# Nanobody swaps against a VWFC domain of Sog

The target was a cysteine-rich VWFC domain of Sog, a dorsal-ventral patterning protein of Drosophila melanogaster. Its binding site combined several strands, loops bearing hydrophobic side chains, and a helical lysine.

Target sequence: TECQFGKVLRELGSTWYADLGPPFGVMYCIKCECVAIPKKRRIVARVQCRNIKNECPPAKCDDPISLPGKCCKTCP

Starting nanobody (VHH): ELQLVESGGGLVQAGGSLTVSCAASGFTSSATLLGWSRQAPGKERELVAGIFGEDDINYADTVKGRFTISRDNAKNTLYLQMNSLKPEDTAMYYCARINLNYFRDRGDYDYWGQGTQVTVSG

Structure prediction before any mutation:
């Protein structure tokens, strides 16, 4: 049992960042997971994506920066 | 039920500016990308700008630096500010959403409105 995201198959329990392809590419604040959902006598795999921006720690500086490949801004 | 209503299109001279807006009634889930797409006559629909959450913003290369997407959560409104318009920007502009839980292709929108026409004359 697998999930499909775009043209890629994902195993149950795997996580990834949403890759929408050009022009947007990988959206590092969007974390997706392939989860098992019980339905009567069977298991159905479903993708669940969420915005993880609200899980970022608050920056402790006046000018935090965004690094490539990272959702949360950091202080230099 | 989510409803998307576009407005603000019109005729503008090349080099000019125009802002289109989209009223969104209803709740937007954390897995939802909001965006603007456009379709010129004889061409495929293309996504030009998207916003996830409040500040995860992406643009197509053809509009980068000229267009700005924003949202006003208090008014449930999505905006596209278009500057330095070119005749090639002439198209029907659609507000759209993608539920990433069901993503198959970047053109596979869950909901989209009827569109607003933007015409740029040279």
């Amino acid at each position: 049992t697998e999930c499909q995201f775009g043209k890629v198959l994902r195993e149950l329990g795997s996580t990834w960042y949403a890759d929408l392809g050009p022009p947007f590419g990988v959206m590092y604040c969007i974390k997706c997971e392939c989860v098992a959902i019980p339905k009567k006598r069977r298991i159905v795999a479903r993708v669940q994506c969420r915005n993880i921006k609200n899980e970022c720690p608050p920056a402790k500086c006046d000018d935090p920066i965004s690094l490539p490949g990272k959702c949360c801004k950091t202080c230099p | 039920e989510l409803q998307l209503v576009e407005s603000g299109g019109g005729l503008v001279q090349a080099g000019g500016s125009l802002t289109v807006s989209c009223a969104a009634s209803g709740f937007t889930s954390s897995a939802t990308l909001l965006g603007w797409s456009r379709q010129a006559p004889g061409k495929e629909r293309e996504l030009v700008a998207g916003i996830f959450g409040e500040d995860d913003i992406n643009y197509a290369d053809t509009v980068k630096g000229r267009f700005t997407i924003s949202r006003d959560n208090a008014k449930n409104t999505l905006y596209l500010q278009m500057n330095s318009l070119k005749p090639e920007d002439t198209a029907m502009y659609y507000c759209a959403r993608i539920n990433l839980n069901y993503f198959r292709d970047r053109g596979d929108y869950d909901y989209w409105g009827q569109g607003t026409q933007v015409t740029v004359s040279g």

All structures and binding effects described here were computed, and none was measured. Residues are numbered sequentially along each chain, not by an antibody scheme.

Initially, the binder's CDR3 loop lay against target Q4, F5, G6, L20, I30, V47 and C49. CDR2 met target I30, N51 and K53, and joined the framework in covering target P23 and F24. Each design was made from, and compared with, the best so far, called the template.

## Design 1: S30D, N101Y and R106V

Binder N101 rested on target V47 and hydrogen-bonded to the C49 backbone. Binder S30 grazed target C49, and R106 grazed target L20 and P22. Predicted binding was essentially unchanged, so the template stayed. Y101 lay against target Q48 without the backbone bond, a loss possibly offset by new CDR2 salt bridges to target K53 and K73.

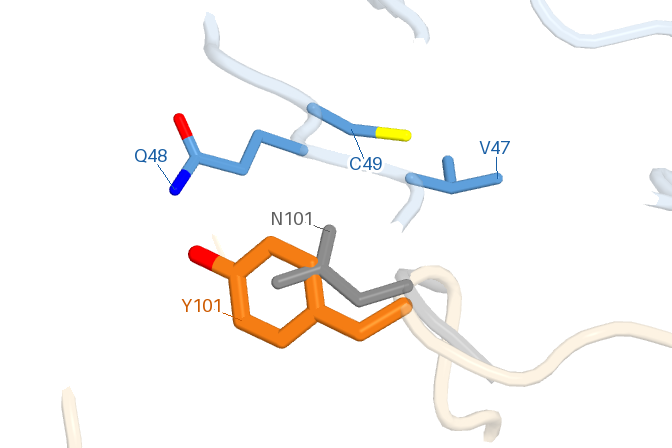
The N101Y swap, with the old side chain gray, the new one orange, and target V47, Q48 and C49 blue. Only one of the repeated predictions is pictured each time, with dashes for its possible hydrogen bonds; a bond that most other predictions lack is treated as absent in the text.

## Design 2: L33I and N58I

In CDR1, L33 lightly touched target L20 and M27, while N58 in CDR2 leaned on target F24. The design scored about level with the template and was not kept. Both isoleucines retained their predecessors' partners, and new bonds from binder D56 to target N51 and K53 brought no evident benefit.

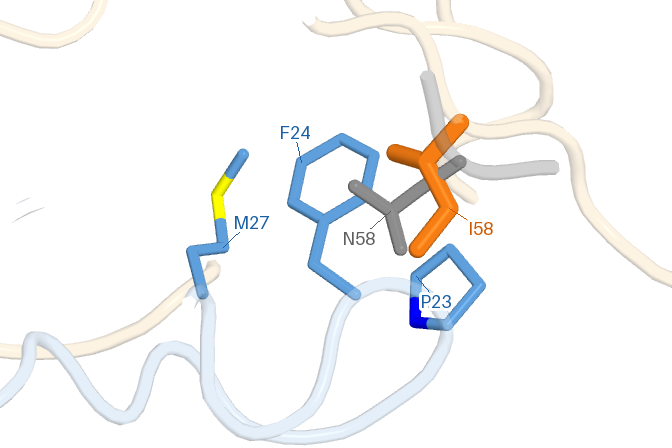
N58I beside target P23, F24 and M27.

## Design 3: N101P and F103L

Binder N101 bonded to the target C49 backbone, while F103 contacted target F5, G6 and L20 and shared a backbone hydrogen bond with G6. These swaps were predicted to diminish binding. No reliable pose emerged. Proline restricts the backbone and leucine offers less surface than phenylalanine, so either might have unsettled CDR3.

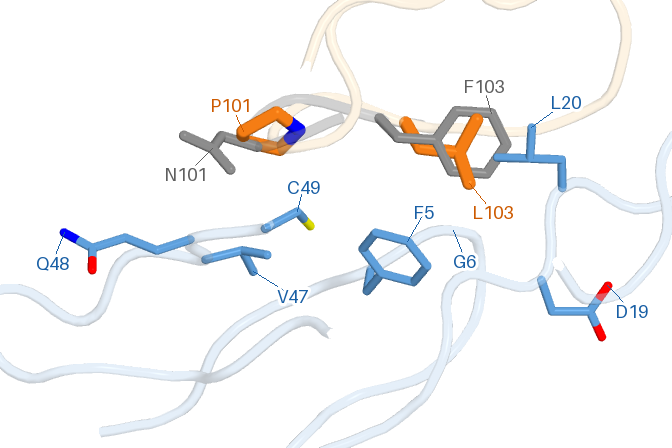
N101P and F103L with target F5, G6, L20, V47 and C49.

## Design 4: F52A and F103Y

The ring of binder F52 covered target I30 and N51, and that of F103 met target F5, G6 and L20. There was no clear predicted gain or loss, and the template stood. A52 kept only target I30, whereas Y103 preserved its contacts and added a hydrogen bond to the target L20 backbone. These changes may have cancelled out.

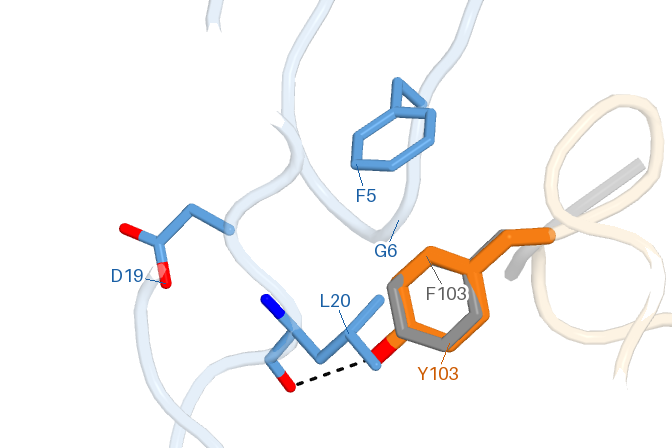
F103Y among target F5, G6, D19 and L20.

## Design 5: A31G and G53N

Binder A31 in CDR1 just reached target C49, and G53 in CDR2 just reached target N51. The design was probably inferior by the score. Its placement was too uncertain for contacts to explain this, although adding or removing glycine can alter the shapes a loop adopts.

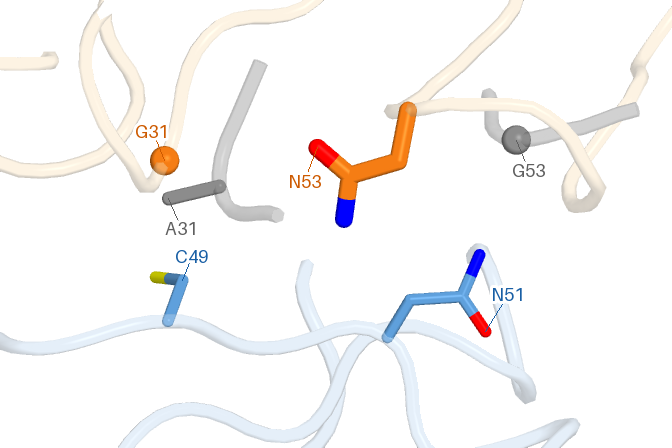
A31G and G53N near target C49 and N51.

## Design 6: N58I and D105G

Binder N58 sat against target F24, while D105 in CDR3 had no consistent partner. The pair was predicted to boost binding and entered the template. I58 offered target F24 a hydrophobic neighbour, and G105 brushed target G6. Since N58I had made little difference alongside L33I, lost charge or added flexibility at 105 may have mattered, but neither swap was tested alone.

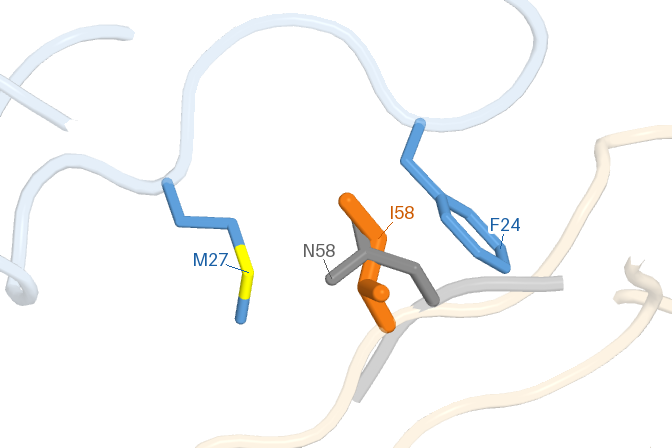
N58I next to target F24 and M27.

## Design 7: Y102R and R106P

Neither Y102 nor R106, both in CDR3, touched the target consistently in this template. Predicted binding was reduced. P106 settled against target L20 and G21, but the pose shifted, and binder N101 lost both target V47 and its bond to C49. The new packing apparently did not repay that disruption.

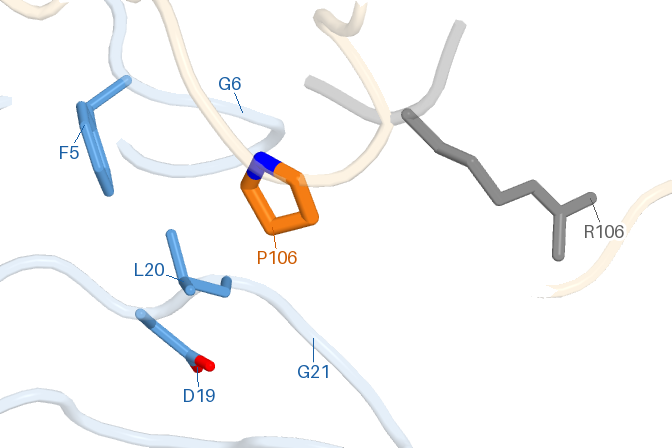
R106P with target G6, L20 and G21, the old binder overlaid on the new pose.

## Design 8: E54D and Y109W

Both E54 in CDR2 and Y109 in CDR3 lacked lasting target contacts. The result was a predicted gain, and both swaps were carried forward. D54 remained without a partner, but W109 reached target F24, and binder L100 picked up target I30. The larger aromatic ring plausibly buried more of the target's hydrophobic loop, though its effect was not isolated.

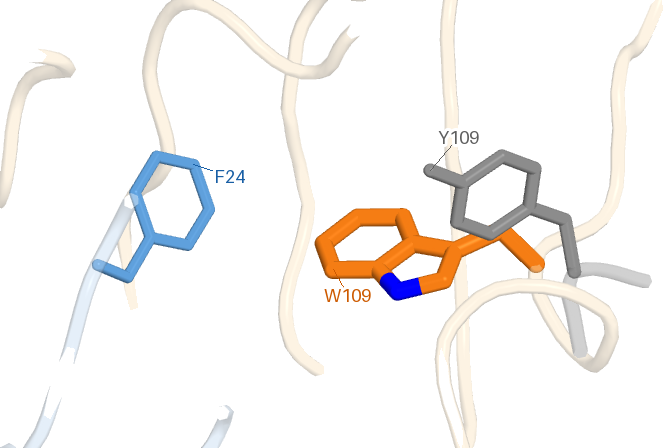
Y109W beside target F24.

## Design 9: L33H and F103W

Binder L33 now pressed on target M27, and F103 still occupied its place by target F5, G6 and L20. By the score, this design was inferior. H33 merely skimmed target I30, and W103 stopped packing against target G6 while keeping the backbone bond. Binder F52 also traded target I30, R50 and N51 for L20 and M27. A polar histidine, an oversized tryptophan or both may have spoiled the fit.

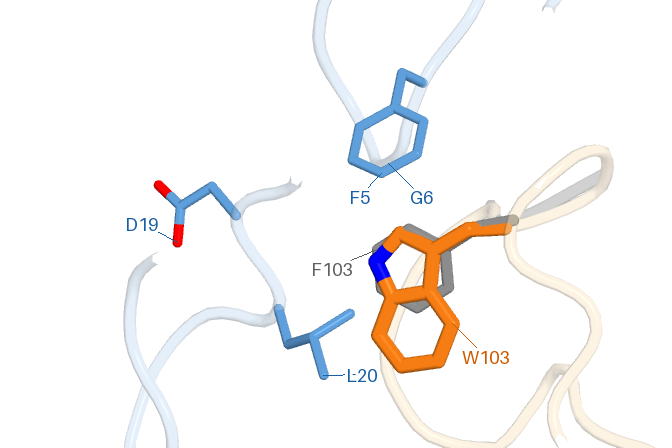
F103W with target F5, G6, D19 and L20.

## Design 10: F103W and R104N

Binder F103 supplied the backbone bond to target G6, while R104 lay along target Q4 and bonded to its backbone. A large predicted loss followed. The pose moved, W103 reached target A18, and the bonding to target G6 passed to binder N104 and G105. This suggested that CDR3 had slipped out of register, perhaps to accommodate the bulkier ring.

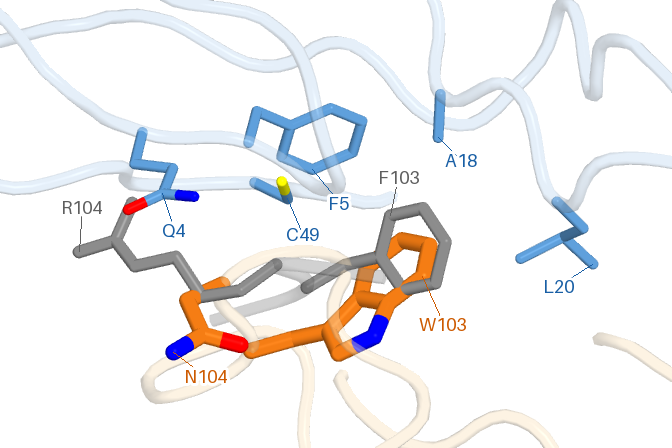
F103W and R104N with target Q4, F5, A18 and L20, the old binder overlaid on the new pose.

## Design 11: F52Q, D56V and G105N

Binder F52 contacted target I30, R50 and N51, with a backbone bond to N51. Binder D56 met target C29, and G105 grazed target G6. Together the swaps were expected to enhance affinity, and this design became the template.

Q52 lay against target I30 and hydrogen-bonded to N51, V56 spanned target C29, I30 and K53, and N105 had no stable partner. Binder D55 exchanged its salt bridge with target K53 for a hydrogen bond to N51. The likely advantage was better-matched chemistry, with an amide facing an amide and valine covering nonpolar atoms, although no swap could be credited individually.

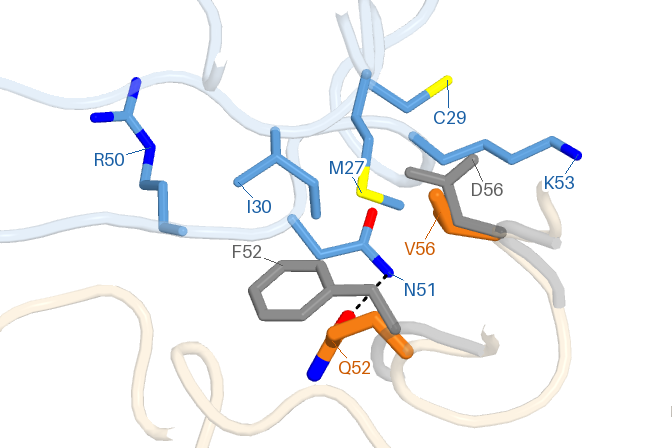
F52Q and D56V among target C29, I30, N51 and K53.

## Design 12: N101P and F103L

In the updated template, binder N101 touched target V47 and Q48 and bonded to C49, while F103 held target F5, G6 and L20. Predicted binding was sharply reduced. As in design 3, the binder could not be placed with confidence, suggesting that the intervening swaps had not made this stretch of CDR3 dispensable.

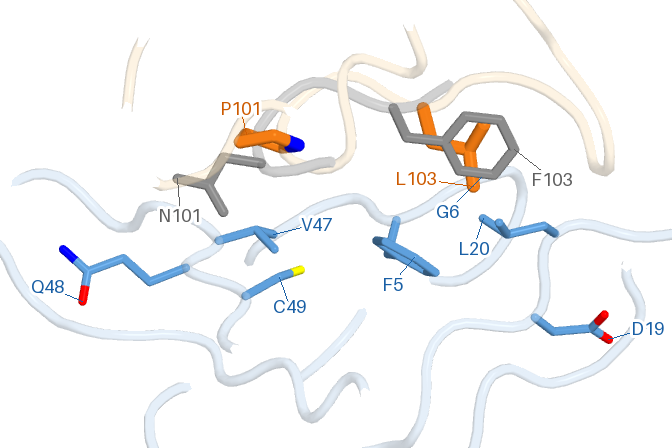
N101P and F103L near target F5, G6, L20, Q48 and C49.

## Design 13: S30E and Q52M

Binder S30 skirted target C49, R50 and N51, and Q52 hydrogen-bonded to target N51. Expected affinity hardly moved, leaving the template in place. E30 only grazed target C49, while M52 gave up the hydrogen bond and lay against target I30 and R50. Packing may therefore have substituted for the polar interaction.

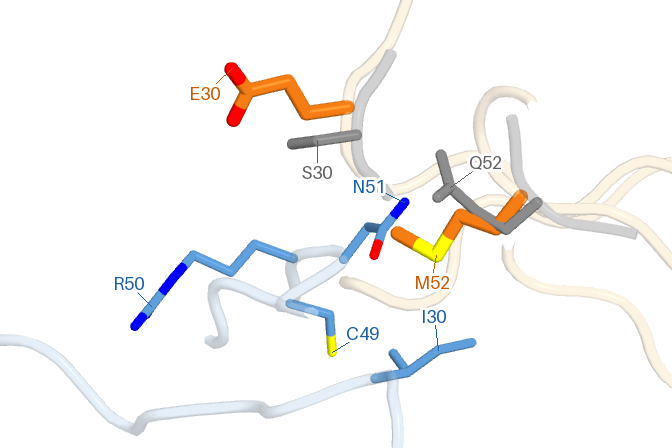
S30E and Q52M with target I30, C49, R50 and N51.

## Design 14: S30R and D55S

Binder S30 was at the fringe of target C49 to N51, whereas D55 hydrogen-bonded to target N51 and, through its backbone, to K53. The swaps brought a predicted loss. R30 stayed peripheral, and S55 kept target K53 but lost N51. That missing bond, or a more positive binder surface near target R50 and K53, could have been responsible.

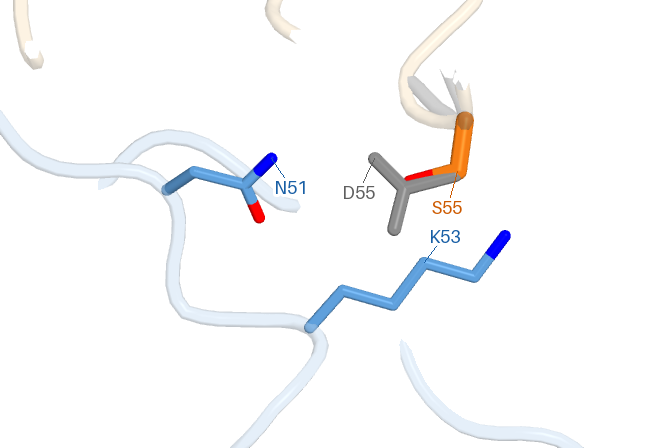
D55S beside target N51 and K53.

## Design 15: Y59W and N101E

Y59 in CDR2 made glancing contact with target P23 and F24, and binder N101 engaged the target strand from V47 to C49. The design was far inferior by the score and gave no dependable pose. Glutamate's side chain cannot donate a hydrogen bond as asparagine's can, but the added bulk at 59 was also a possible cause.

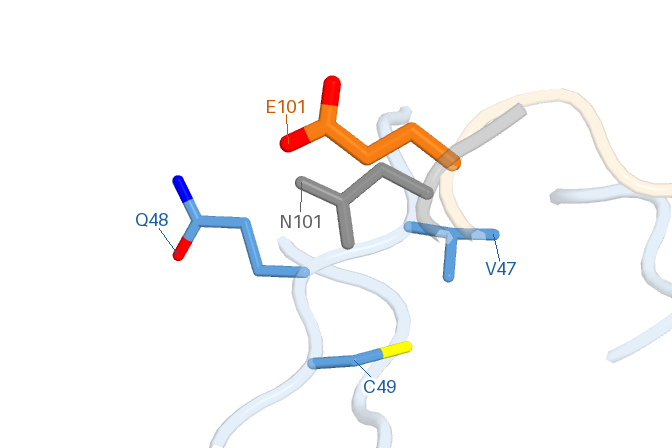
N101E along target V47, Q48 and C49.

## Design 16: N101R and F103Y

Binder N101 held the target C49 backbone, and F103 nestled against target F5, G6 and L20. This pair was predicted to diminish binding greatly. R101 lost the backbone bond and approached target R46, bringing two positive charges together. Y103 made the same contacts as in design 4, where it had been tolerated, so arginine was the likelier cause.

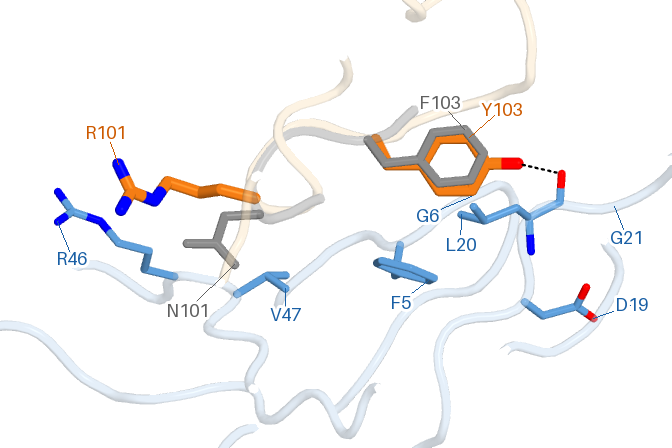
N101R and F103Y with target F5, G6, L20, R46 and V47.

## The final design and the target's preferences

Design 11 was the best overall, far superior to the start by the score, with a moderately confident predicted interface. Its net swaps were F52Q, E54D, D56V, N58I, D105N and Y109W.

Final sequence: ELQLVESGGGLVQAGGSLTVSCAASGFTSSATLLGWSRQAPGKERELVAGIQGDDVIIYADTVKGRFTISRDNAKNTLYLQMNSLKPEDTAMYYCARINLNYFRNRGDWDYWGQGTQVTVSG

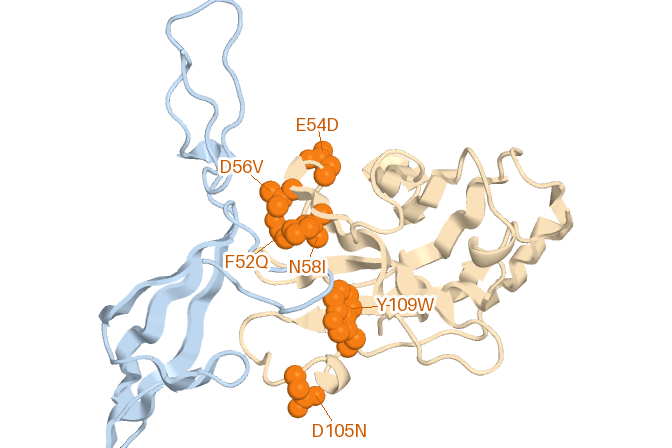
The whole final complex, with the target pale blue, the binder pale orange, and side chains that differ from the start as orange spheres.

The predictions favored preserving the CDR3 core: hydrophobic L100 against target L20 and C49, neutral N101 bonding to the target C49 backbone, aromatic F103 by target F5, G6 and L20, and R104 along target Q4. Tyrosine appeared tolerable at binder positions 101 and 103.

Around that core, they favored hydrophobic cover for target P23, F24 and M27, supplied by binder L33, L47, I58, A60 and W109. In CDR2, they favored nonpolar V56 by target C29 and I30, and hydrogen-bonding D55 and Q52 at target N51, although position 52 accepted varied side chains.

With the caution that swaps were always tested in combination, the predictions argued against proline or charge at binder position 101, leucine or tryptophan at 103, a more positive surface facing target R50 and K53, and changes that pulled CDR3 from its hydrogen bonds to the target backbone.